Editing a nanobody against Immunity protein 8

The target is Immunity protein 8 from Xanthomonadaceae.

Target sequence: MRYLIDLDVTTNLAAGRDIEQLLPERYEMDQLVIRYVSIERNKPNSWRVCLCEVLDNGTPGFIDIYEFEPVDPDLPFGDEWMFDSIESALKFAENALEARHDRYVNRGLIQDEFKDRYHPEW

Starting nanobody, numbered sequentially along the chain: EVQLVESGGGLVQPGGSLRLSCAASGFDLDDYFNSWVRQAPGKGLEWIGTIDDDGSIAYNPSLKSLVTISRDNSKNTLYLQMNSLRAEDTATYYCAAGRGFPFGANLSELEYWGQGTTVTVSS

Here is the predicted structure of the unmutated complex.
Amino acid sequence: MRYLIDLDVTTNLAAGRDIEQLLPERYEMDQLVIRYVSIERNKPNSWRVCLCEVLDNGTPGFIDIYEFEPVDPDLPFGDEWMFDSIESALKFAENALEARHDRYVNRGLIQDEFKDRYHPEW
Amino acid sequence: EVQLVESGGGLVQPGGSLRLSCAASGFDLDDYFNSWVRQAPGKGLEWIGTIDDDGSIAYNPSLKSLVTISRDNSKNTLYLQMNSLRAEDTATYYCAAGRGFPFGANLSELEYWGQGTTVTVSS
């Protein structure tokens, strides 16, 4: 199973394990913009949500979306928000960033989802 | 008439603390997302944090350790507690209300703004 169930999402965040989600895409000037969110614990009672938007620089031999060119060069690490609880971080990701509770994966797995969703012929 | 009025600004010594208030009239703060934003002299607007209608708070990570946002719905008032102030915290501080969280420098979701209160950190 690629996606974490709700209990695993909460357990991973409480344990300080990073989770990520590939979000719905957008287009800018005819170019595909890949969007993803990551959630990580900063301190025992503090969680960071990051929204990253990158240009699709992929090829069959290069699917490392963490190395793709950021859409805003002034935000090379994306937009970031800090929260005092897991619940508020998850609520924000859902309500503000279009995240879905059943689409989280462990860090490092969204690159395969990027390939499968946007470049299945590779 | 919808109005937001900031108060509590002034001159404070480095290392000091200050609590800013924002009193709302003409609407209930807890029907909106409420934000603090600041503008240092010669700089752009910098988002500090936002409390949503349920009381959940999102902070700018670079400022999180320096500030605490709270809201007292019975007084229809938003607060910004600032600690360990330094010269770079000299700015005009605004409260604002809107329907969503700001994204970086994009503050277009903020519909109502106060006039601002000025904080000067100097010895």
């Amino acid at each position: 199973m690629r996606y974490l169930i709700d209990l695993d999402v909460t357990t991973n965040l409480a344990a300080g394990r990073d989770i990520e989600q590939l979000l719905p895409e957008r287009y800018e000037m005819d170019q595909l913009v890949i969007r993803y969110v990551s959630i990580e614990r900063n301190k025992p009672n503090s969680w960071r949500v990051c929204l990253c938007e990158v240009l699709d620089n992929g090829t069959p031999g290069f699917i490392d979306i963490y190395e793709f060119e950021p859409v805003d060069p002034d935000l090379p690490f994306g937009d970031e928000w800090m929260f005092d609880s897991i619940e508020s971080a998850l609520k924000f990701a859902e309500n503000a960033l279009e995240a879905r509770h059943d689409r989280y994966v462990n860090r490092g797995l969204i690159q395969d989802e990027f390939k499968d969703r946007y470049h299945p012929e590779w | 008439e919808v109005q937001l009025v900031e108060s509590g600004g002034g001159l404070v010594q480095p290392g000091g603390s200050l609590r800013l208030s924002c009193a709302a009239s003409g609407f209930d703060l807890d029907d909106y997302f409420n934000s603090w934003v600041r503008q240092a002299p010669g700089k752009g607007l910098e988002w500090i944090g936002t409390i949503d209608d349920d009381g959940s708070i999102a902070y700018n990570p670079s400022l999180k350790s320096l500030v605490t946002i709270s809201r007292d719905n019975s007084k229809n008032t938003l607060y910004l507690q600032m600690n360990s102030l330094r010269a770079e915290d000299t700015a005009t501080y605004y409260c604002a209300a809107g329907r969503g969280f700001p994204f970086g420098a994009n503050l277009s979701e903020l519909e109502y703004w106060g006039q601002g209160t000025t904080v000067t950190v100097s010895s």

All structures and binding outcomes here are computed predictions, not measurements.

Step 1 is S56D, in CDR2, where the binder's Ser56 only grazes target Ser88 and Lys91. The edit is predicted to stabilize the complex, and this variant becomes the incumbent, the design that later edits build on. Asp56 hydrogen bonds to Ser88, lies against Lys91 and forms a salt bridge with it. Binder Asp52 and Asp54 already pair with that lysine, so the likely benefit is a fuller acidic cluster around its positive charge.

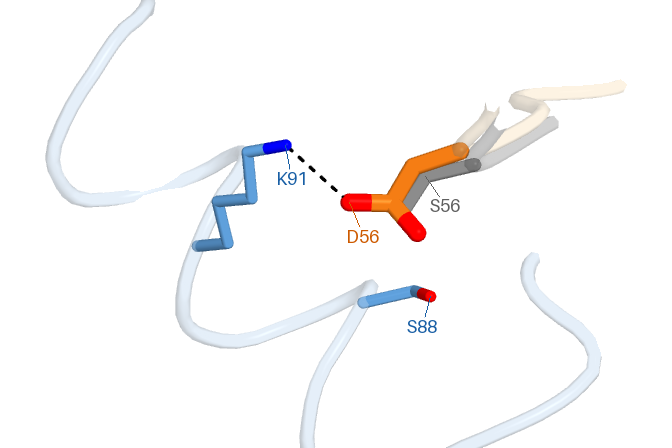
S56D beside target Ser88 and Lys91, with the old side chain in gray, the new one in orange and target residues in blue. Each close-up shows one of several predicted models, with close polar atoms joined by dashes; the text counts only contacts that most of the models share.

Step 2 is N106D, at a CDR3 asparagine with no lasting target contact. With it, the modelled binder is neither appreciably tighter nor weaker, so the incumbent stays. Asp106 also finds no partner, which probably explains why this extra acid does little.

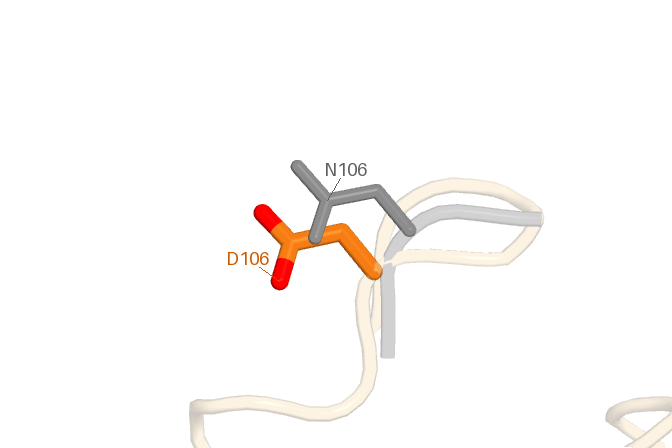
N106D, with no target residue near enough to draw.

Step 3 is I57T/F101L. Binder Ile57 brushes target Met82 and Phe83, while Phe101 in CDR3 rests on target Phe92. Predicted affinity drops sharply, and the pair is discarded. The variant has no reliable placement on the target. Losing an aromatic contact is a plausible cause, but the two edits cannot be separated.

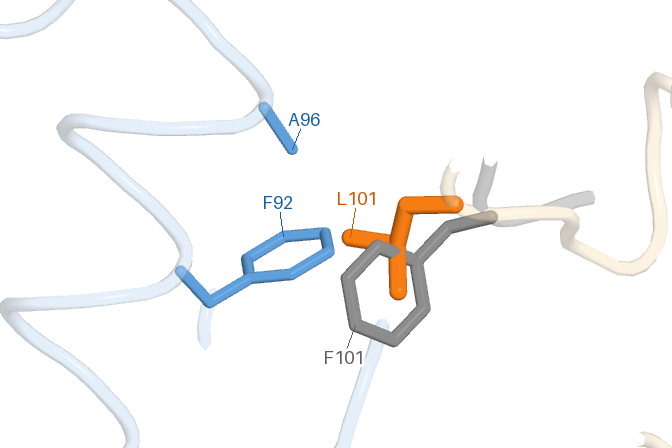
F101L laid onto the incumbent's pose, with target Phe92 and Ala96.

Step 4 is I57V/G100R, changing the same lightly engaged isoleucine and a CDR3 glycine that has no regular partner. The computed complex is more stable, and both edits enter the incumbent. Val57 still brushes target Met82 and Phe83, and Arg100 makes no steady contact. Nearby, binder Phe101 gains packing against target Trp81, while binder Phe103 leaves target Leu51. Hydrogen bonds from binder Asp56 to target Ser88 and from the binder's Pro102 backbone to Trp81 also disappear. CDR3 may have resettled, but these contacts do not clearly explain the gain.

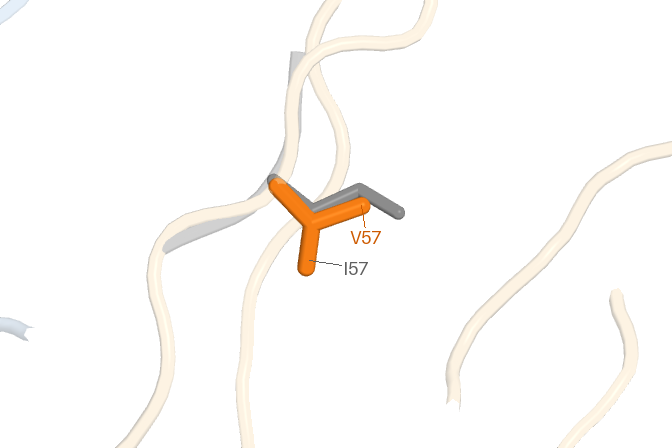
I57V, with no target residue close enough to show.

Step 5 is A58I/F103Y. Binder Ala58 sits against target Trp81 and Phe83, and binder Phe103 against target Trp81, Phe92, Ala96 and Leu97. With both edits in, the nanobody is expected to bind far more weakly, and neither is kept. No dependable pose emerges. Isoleucine could crowd a snug spot, or the tyrosine hydroxyl could be costly to bury among nonpolar residues.

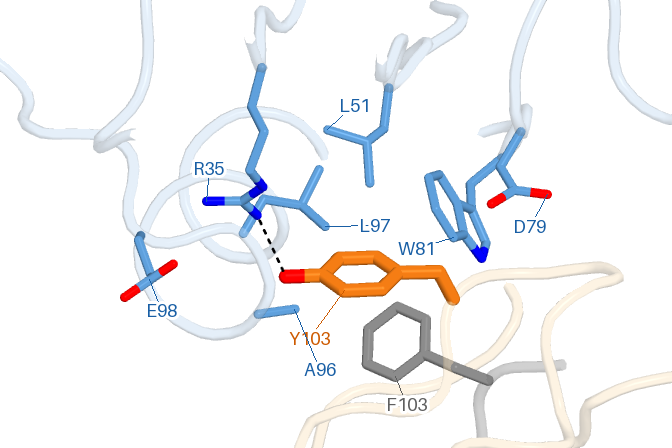
F103Y with target Arg35, Leu51, Asp79, Trp81, Ala96, Leu97 and Glu98.

Step 6 is D54T, at a binder aspartate salt bridged to target Lys91. Predicted affinity goes down, so Asp54 stays. Thr54 hydrogen bonds to the lysine, and binder Asp56 regains its hydrogen bond to target Ser88. These bonds apparently do not make up for the lost charge pairing.

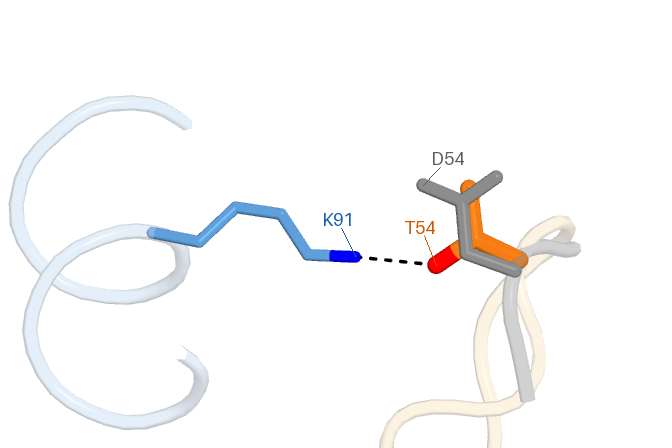
D54T beside target Lys91.

Step 7 is Y59I. The binder's Tyr59 hydrogen bonds, backbone to backbone, with Met82 in a target strand. The edit strongly destabilizes the predicted complex and is dropped, leaving no trustworthy pose to inspect. Isoleucine could in principle make the same backbone bond, so the tyrosine side chain may help hold this stretch of CDR2 in shape.

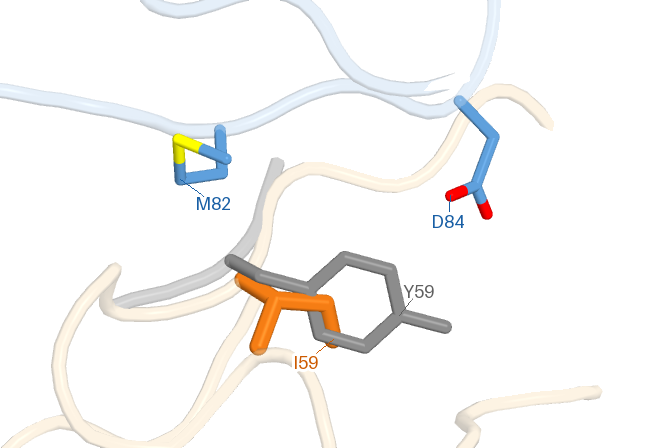
Y59I overlaid on the incumbent's pose, with target Met82 and Asp84.

Step 8 is G104K/A105R, at two CDR3 positions without steady target contacts in the incumbent. The nanobody becomes a tighter binder in the prediction, and both edits are carried forward. Lys104 just reaches target Leu75 and Asp79, while Arg105 has no consistent partner. Added positive charge near the target's acidic Asp79 and Glu80 may help, as may a stiffer loop without the glycine, but such sparse contacts settle neither idea.

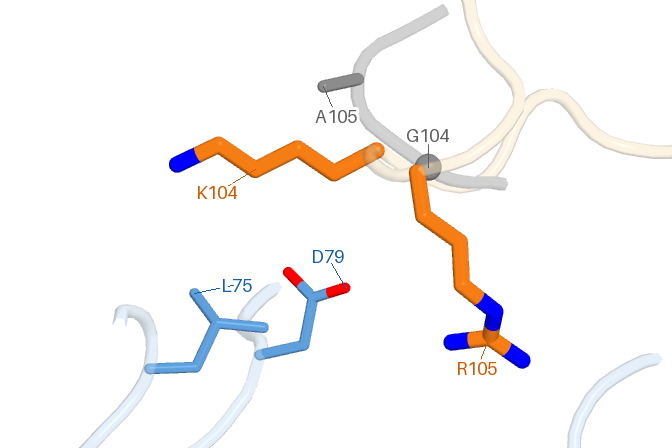
G104K/A105R with target Leu75 and Asp79.

Step 9 is E111D, at a CDR3 glutamate that does not engage the target. Predicted affinity stays about the same, and the incumbent is unchanged. Asp111 keeps the charge and is likewise unengaged, so the interface presumably sees little difference.

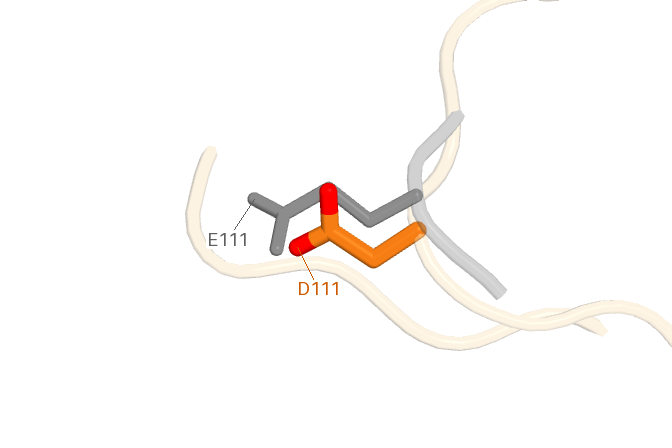
E111D, with no target residue within drawing range.

Step 10 is D54R/D56E. Both binder aspartates form salt bridges with target Lys91, and Asp56 also nestles against that lysine and target Ser88. The pair is computed to destabilize the complex and is set aside. Glu56 keeps the salt bridge and hydrogen bonds to Ser88, but Arg54 merely skims target Asn95, and binder Asp52 loses its bridge to Lys91. In CDR3, Lys104 now packs against target Leu75, and Arg105 hydrogen bonds to the backbone of target Glu80. A positive charge inside the acidic cluster likely outweighs those gains, although the longer glutamate may share the blame.

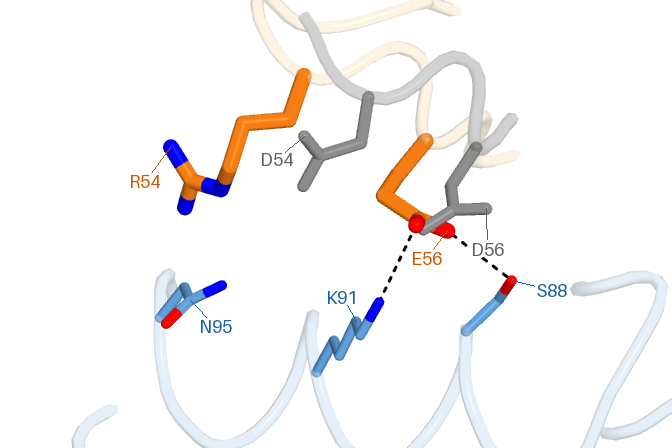
D54R/D56E with target Ser88, Lys91 and Asn95.

Step 11 is G98A/L110F, at CDR3 residues that make no persistent target contact. The modelled binder becomes weaker, and the incumbent stands. Neither new residue engages the target, though binder Lys104 gains packing against target Leu75. The contacts do not explain the loss.

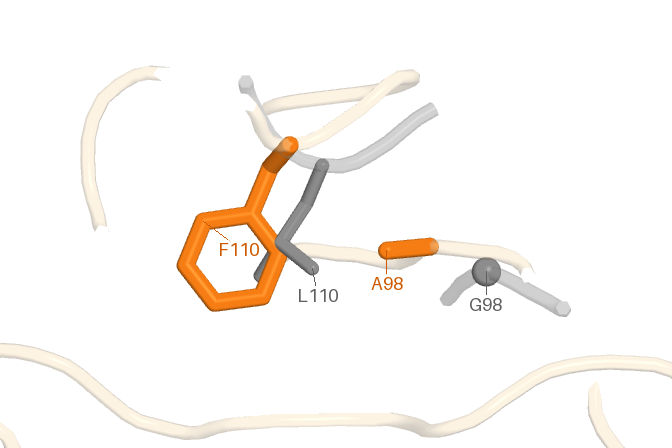
G98A/L110F, with no target residue close enough to appear.

Step 12 is Y59V/K104Y. Binder Tyr59 makes the backbone bond to target Met82, and binder Lys104 lightly touches target Leu75 and Asp79. Predicted affinity falls steeply, so both edits are dropped. The variant cannot be placed with confidence. Valine is beta-branched like the isoleucine of step 7, which suggests the same problem at position 59, though Tyr104 may contribute.

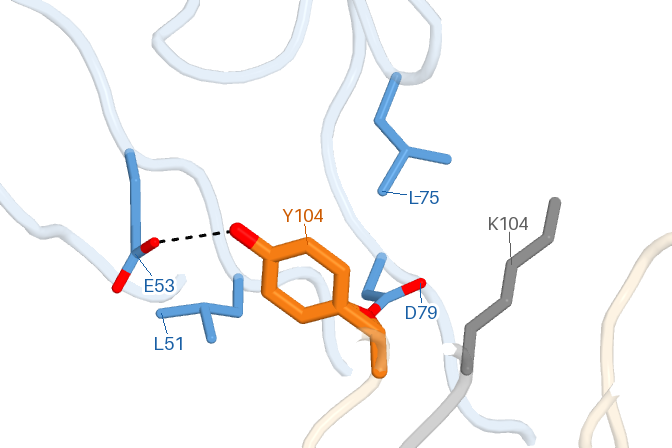
K104Y with target Leu51, Glu53, Leu75 and Asp79.

Step 13 is D56L/A58V. Binder Asp56 contacts target Ser88 and pairs with Lys91, while binder Ala58 rests on target Phe83. Together the edits greatly destabilize the modelled complex and are rejected. Leu56 packs against target Phe83, Ser88, Lys91 and Phe92, and Val58 against target Trp81, Phe83 and Phe92. However, the salt bridges from binder positions 52 and 56 are gone. Broader hydrophobic contact seems a poor trade for charge pairing around Lys91.

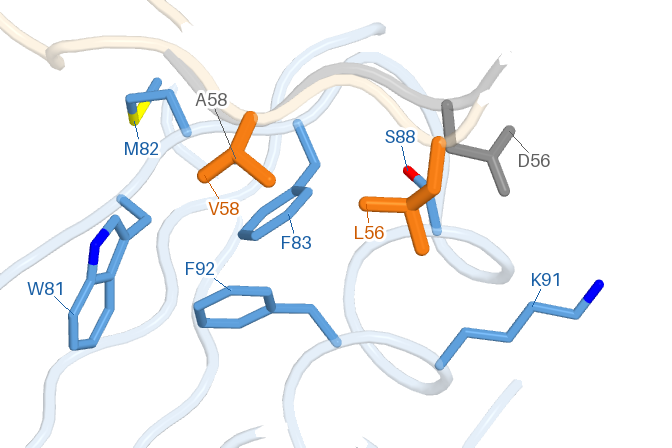
D56L/A58V with target Trp81, Met82, Phe83, Ser88, Lys91 and Phe92.

Step 14 is D52N/F101H. Binder Asp52 bridges to target Lys91, and binder Phe101 lies against target Trp81 and Phe92. Once these are introduced, binding is predicted to be weaker, and the incumbent remains. Asn52 has no steady contact, His101 keeps only Phe92, and binder Asp56 stops packing against Lys91. Either the missing charge or the smaller, more polar ring could be responsible.

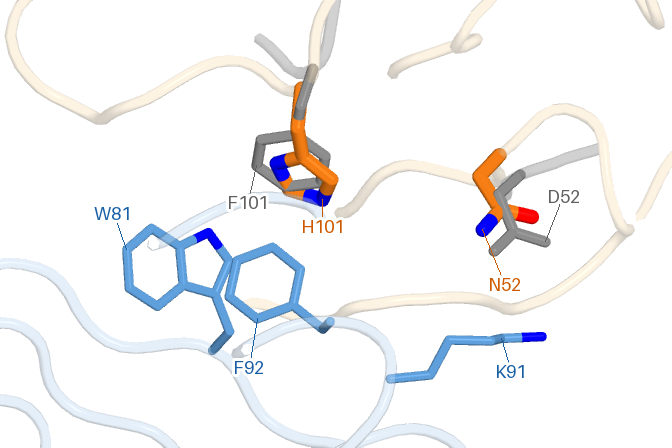
D52N/F101H with target Trp81, Lys91 and Phe92.

Step 15 is F103I. In the incumbent, Phe103 spans target Trp81, Ala96 and Leu97. Computed affinity goes down, and the phenylalanine is retained. Ile103 touches only Trp81, probably because it is too short to reach from that strand residue across to the helix carrying Ala96 and Leu97.

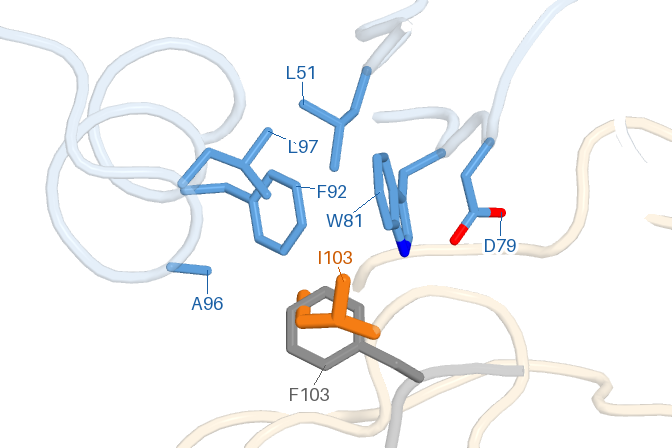
F103I with target Leu51, Asp79, Trp81, Phe92, Ala96 and Leu97.

Step 16 is D56S, restoring the original serine where binder Asp56 contacts target Ser88 and bridges to Lys91. The edit is predicted to destabilize the complex severely, so Asp56 stays. Ser56 only grazes Ser88 and no longer engages the lysine. This single edit supports the value of the carboxylate, though the contacts do not say why the loss is larger than the gain in step 1.

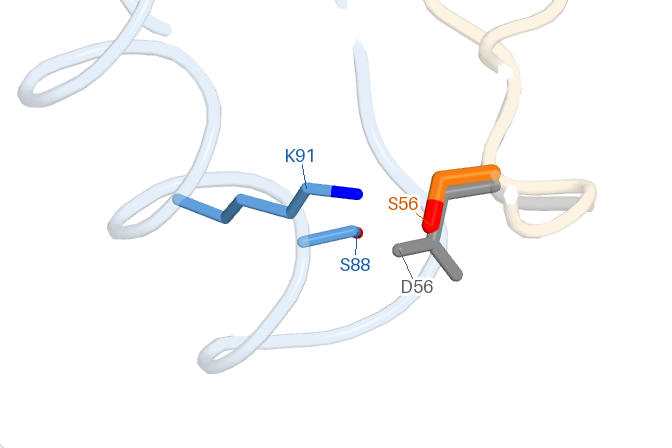
D56S beside target Ser88 and Lys91.

Step 17 is D56Q/K104I, replacing that same salt-bridged aspartate and the binder lysine that skims target Leu75 and Asp79. The nanobody is expected to become a much weaker binder, and the pair is not kept. Gln56 rests on target Ser88 without engaging Lys91. Ile104 makes a backbone hydrogen bond to Asp79, and binder Arg105 packs against Leu75. Given step 16, the lost charge at position 56 is the likelier cause, although K104I is not tested alone.

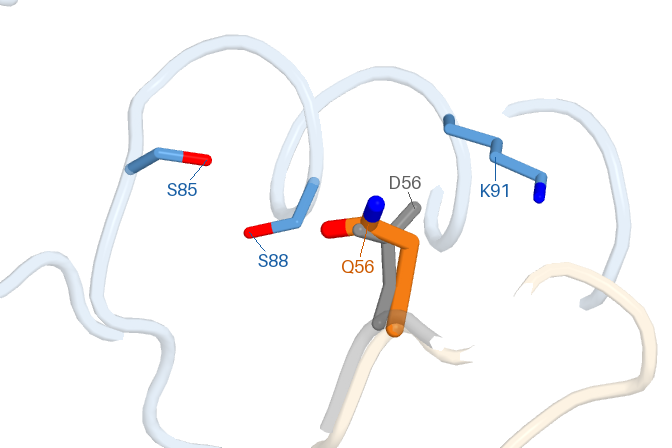
D56Q with target Ser85, Ser88 and Lys91.

The best design overall is the incumbent from step 8, carrying S56D/I57V/G100R/G104K/A105R. It is predicted to bind far better than the starting nanobody, with a confidently modelled interface.

Final sequence: EVQLVESGGGLVQPGGSLRLSCAASGFDLDDYFNSWVRQAPGKGLEWIGTIDDDGDVAYNPSLKSLVTISRDNSKNTLYLQMNSLRAEDTATYYCAAGRRFPFKRNLSELEYWGQGTTVTVSS

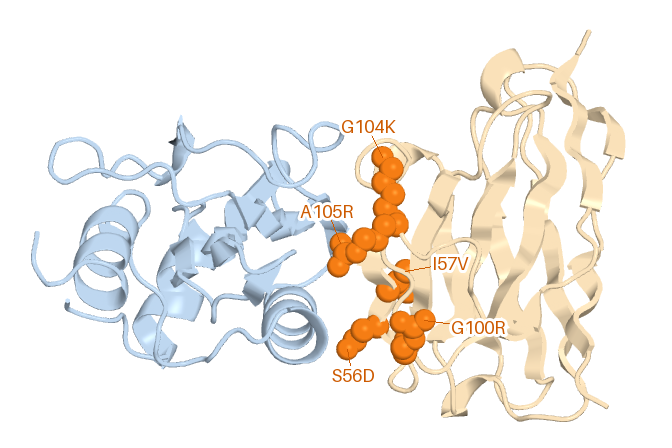
The whole final complex, with the target in pale blue, the binder in pale orange and side chains that differ from the start as orange spheres.

For this target, the predictions favor aspartates at binder positions 52, 54 and 56, gathered around Lys91 on the target helix. Single edits support this at 54 and 56, whereas 52 is changed only as part of a pair. They also favor phenylalanines at binder positions 101 and 103, covering the nonpolar patch of target Trp81, Phe92, Ala96 and Leu97, with the more direct evidence at 103.

Along the target strand, the favored binder keeps a small Ala58 against target Phe83 and keeps Tyr59, whose backbone pairs with target Met82. Framework contacts, never edited, complete the site: Trp47 on target Trp81, Pro61 on target Glu80 through Met82, and Lys64 on Met82 with a salt bridge to target Asp84. Binder Val57 with Arg100, and Lys104 with Arg105, are favored as pairs despite little direct contact.

The predictions argue against neutralizing or reversing the acidic cluster, even in exchange for more packing, and against beta-branched residues at binder position 59. Variants with more bulk at 58, or with smaller or more polar side chains at 101 and 103, also fare worse, though most of that evidence comes from paired edits.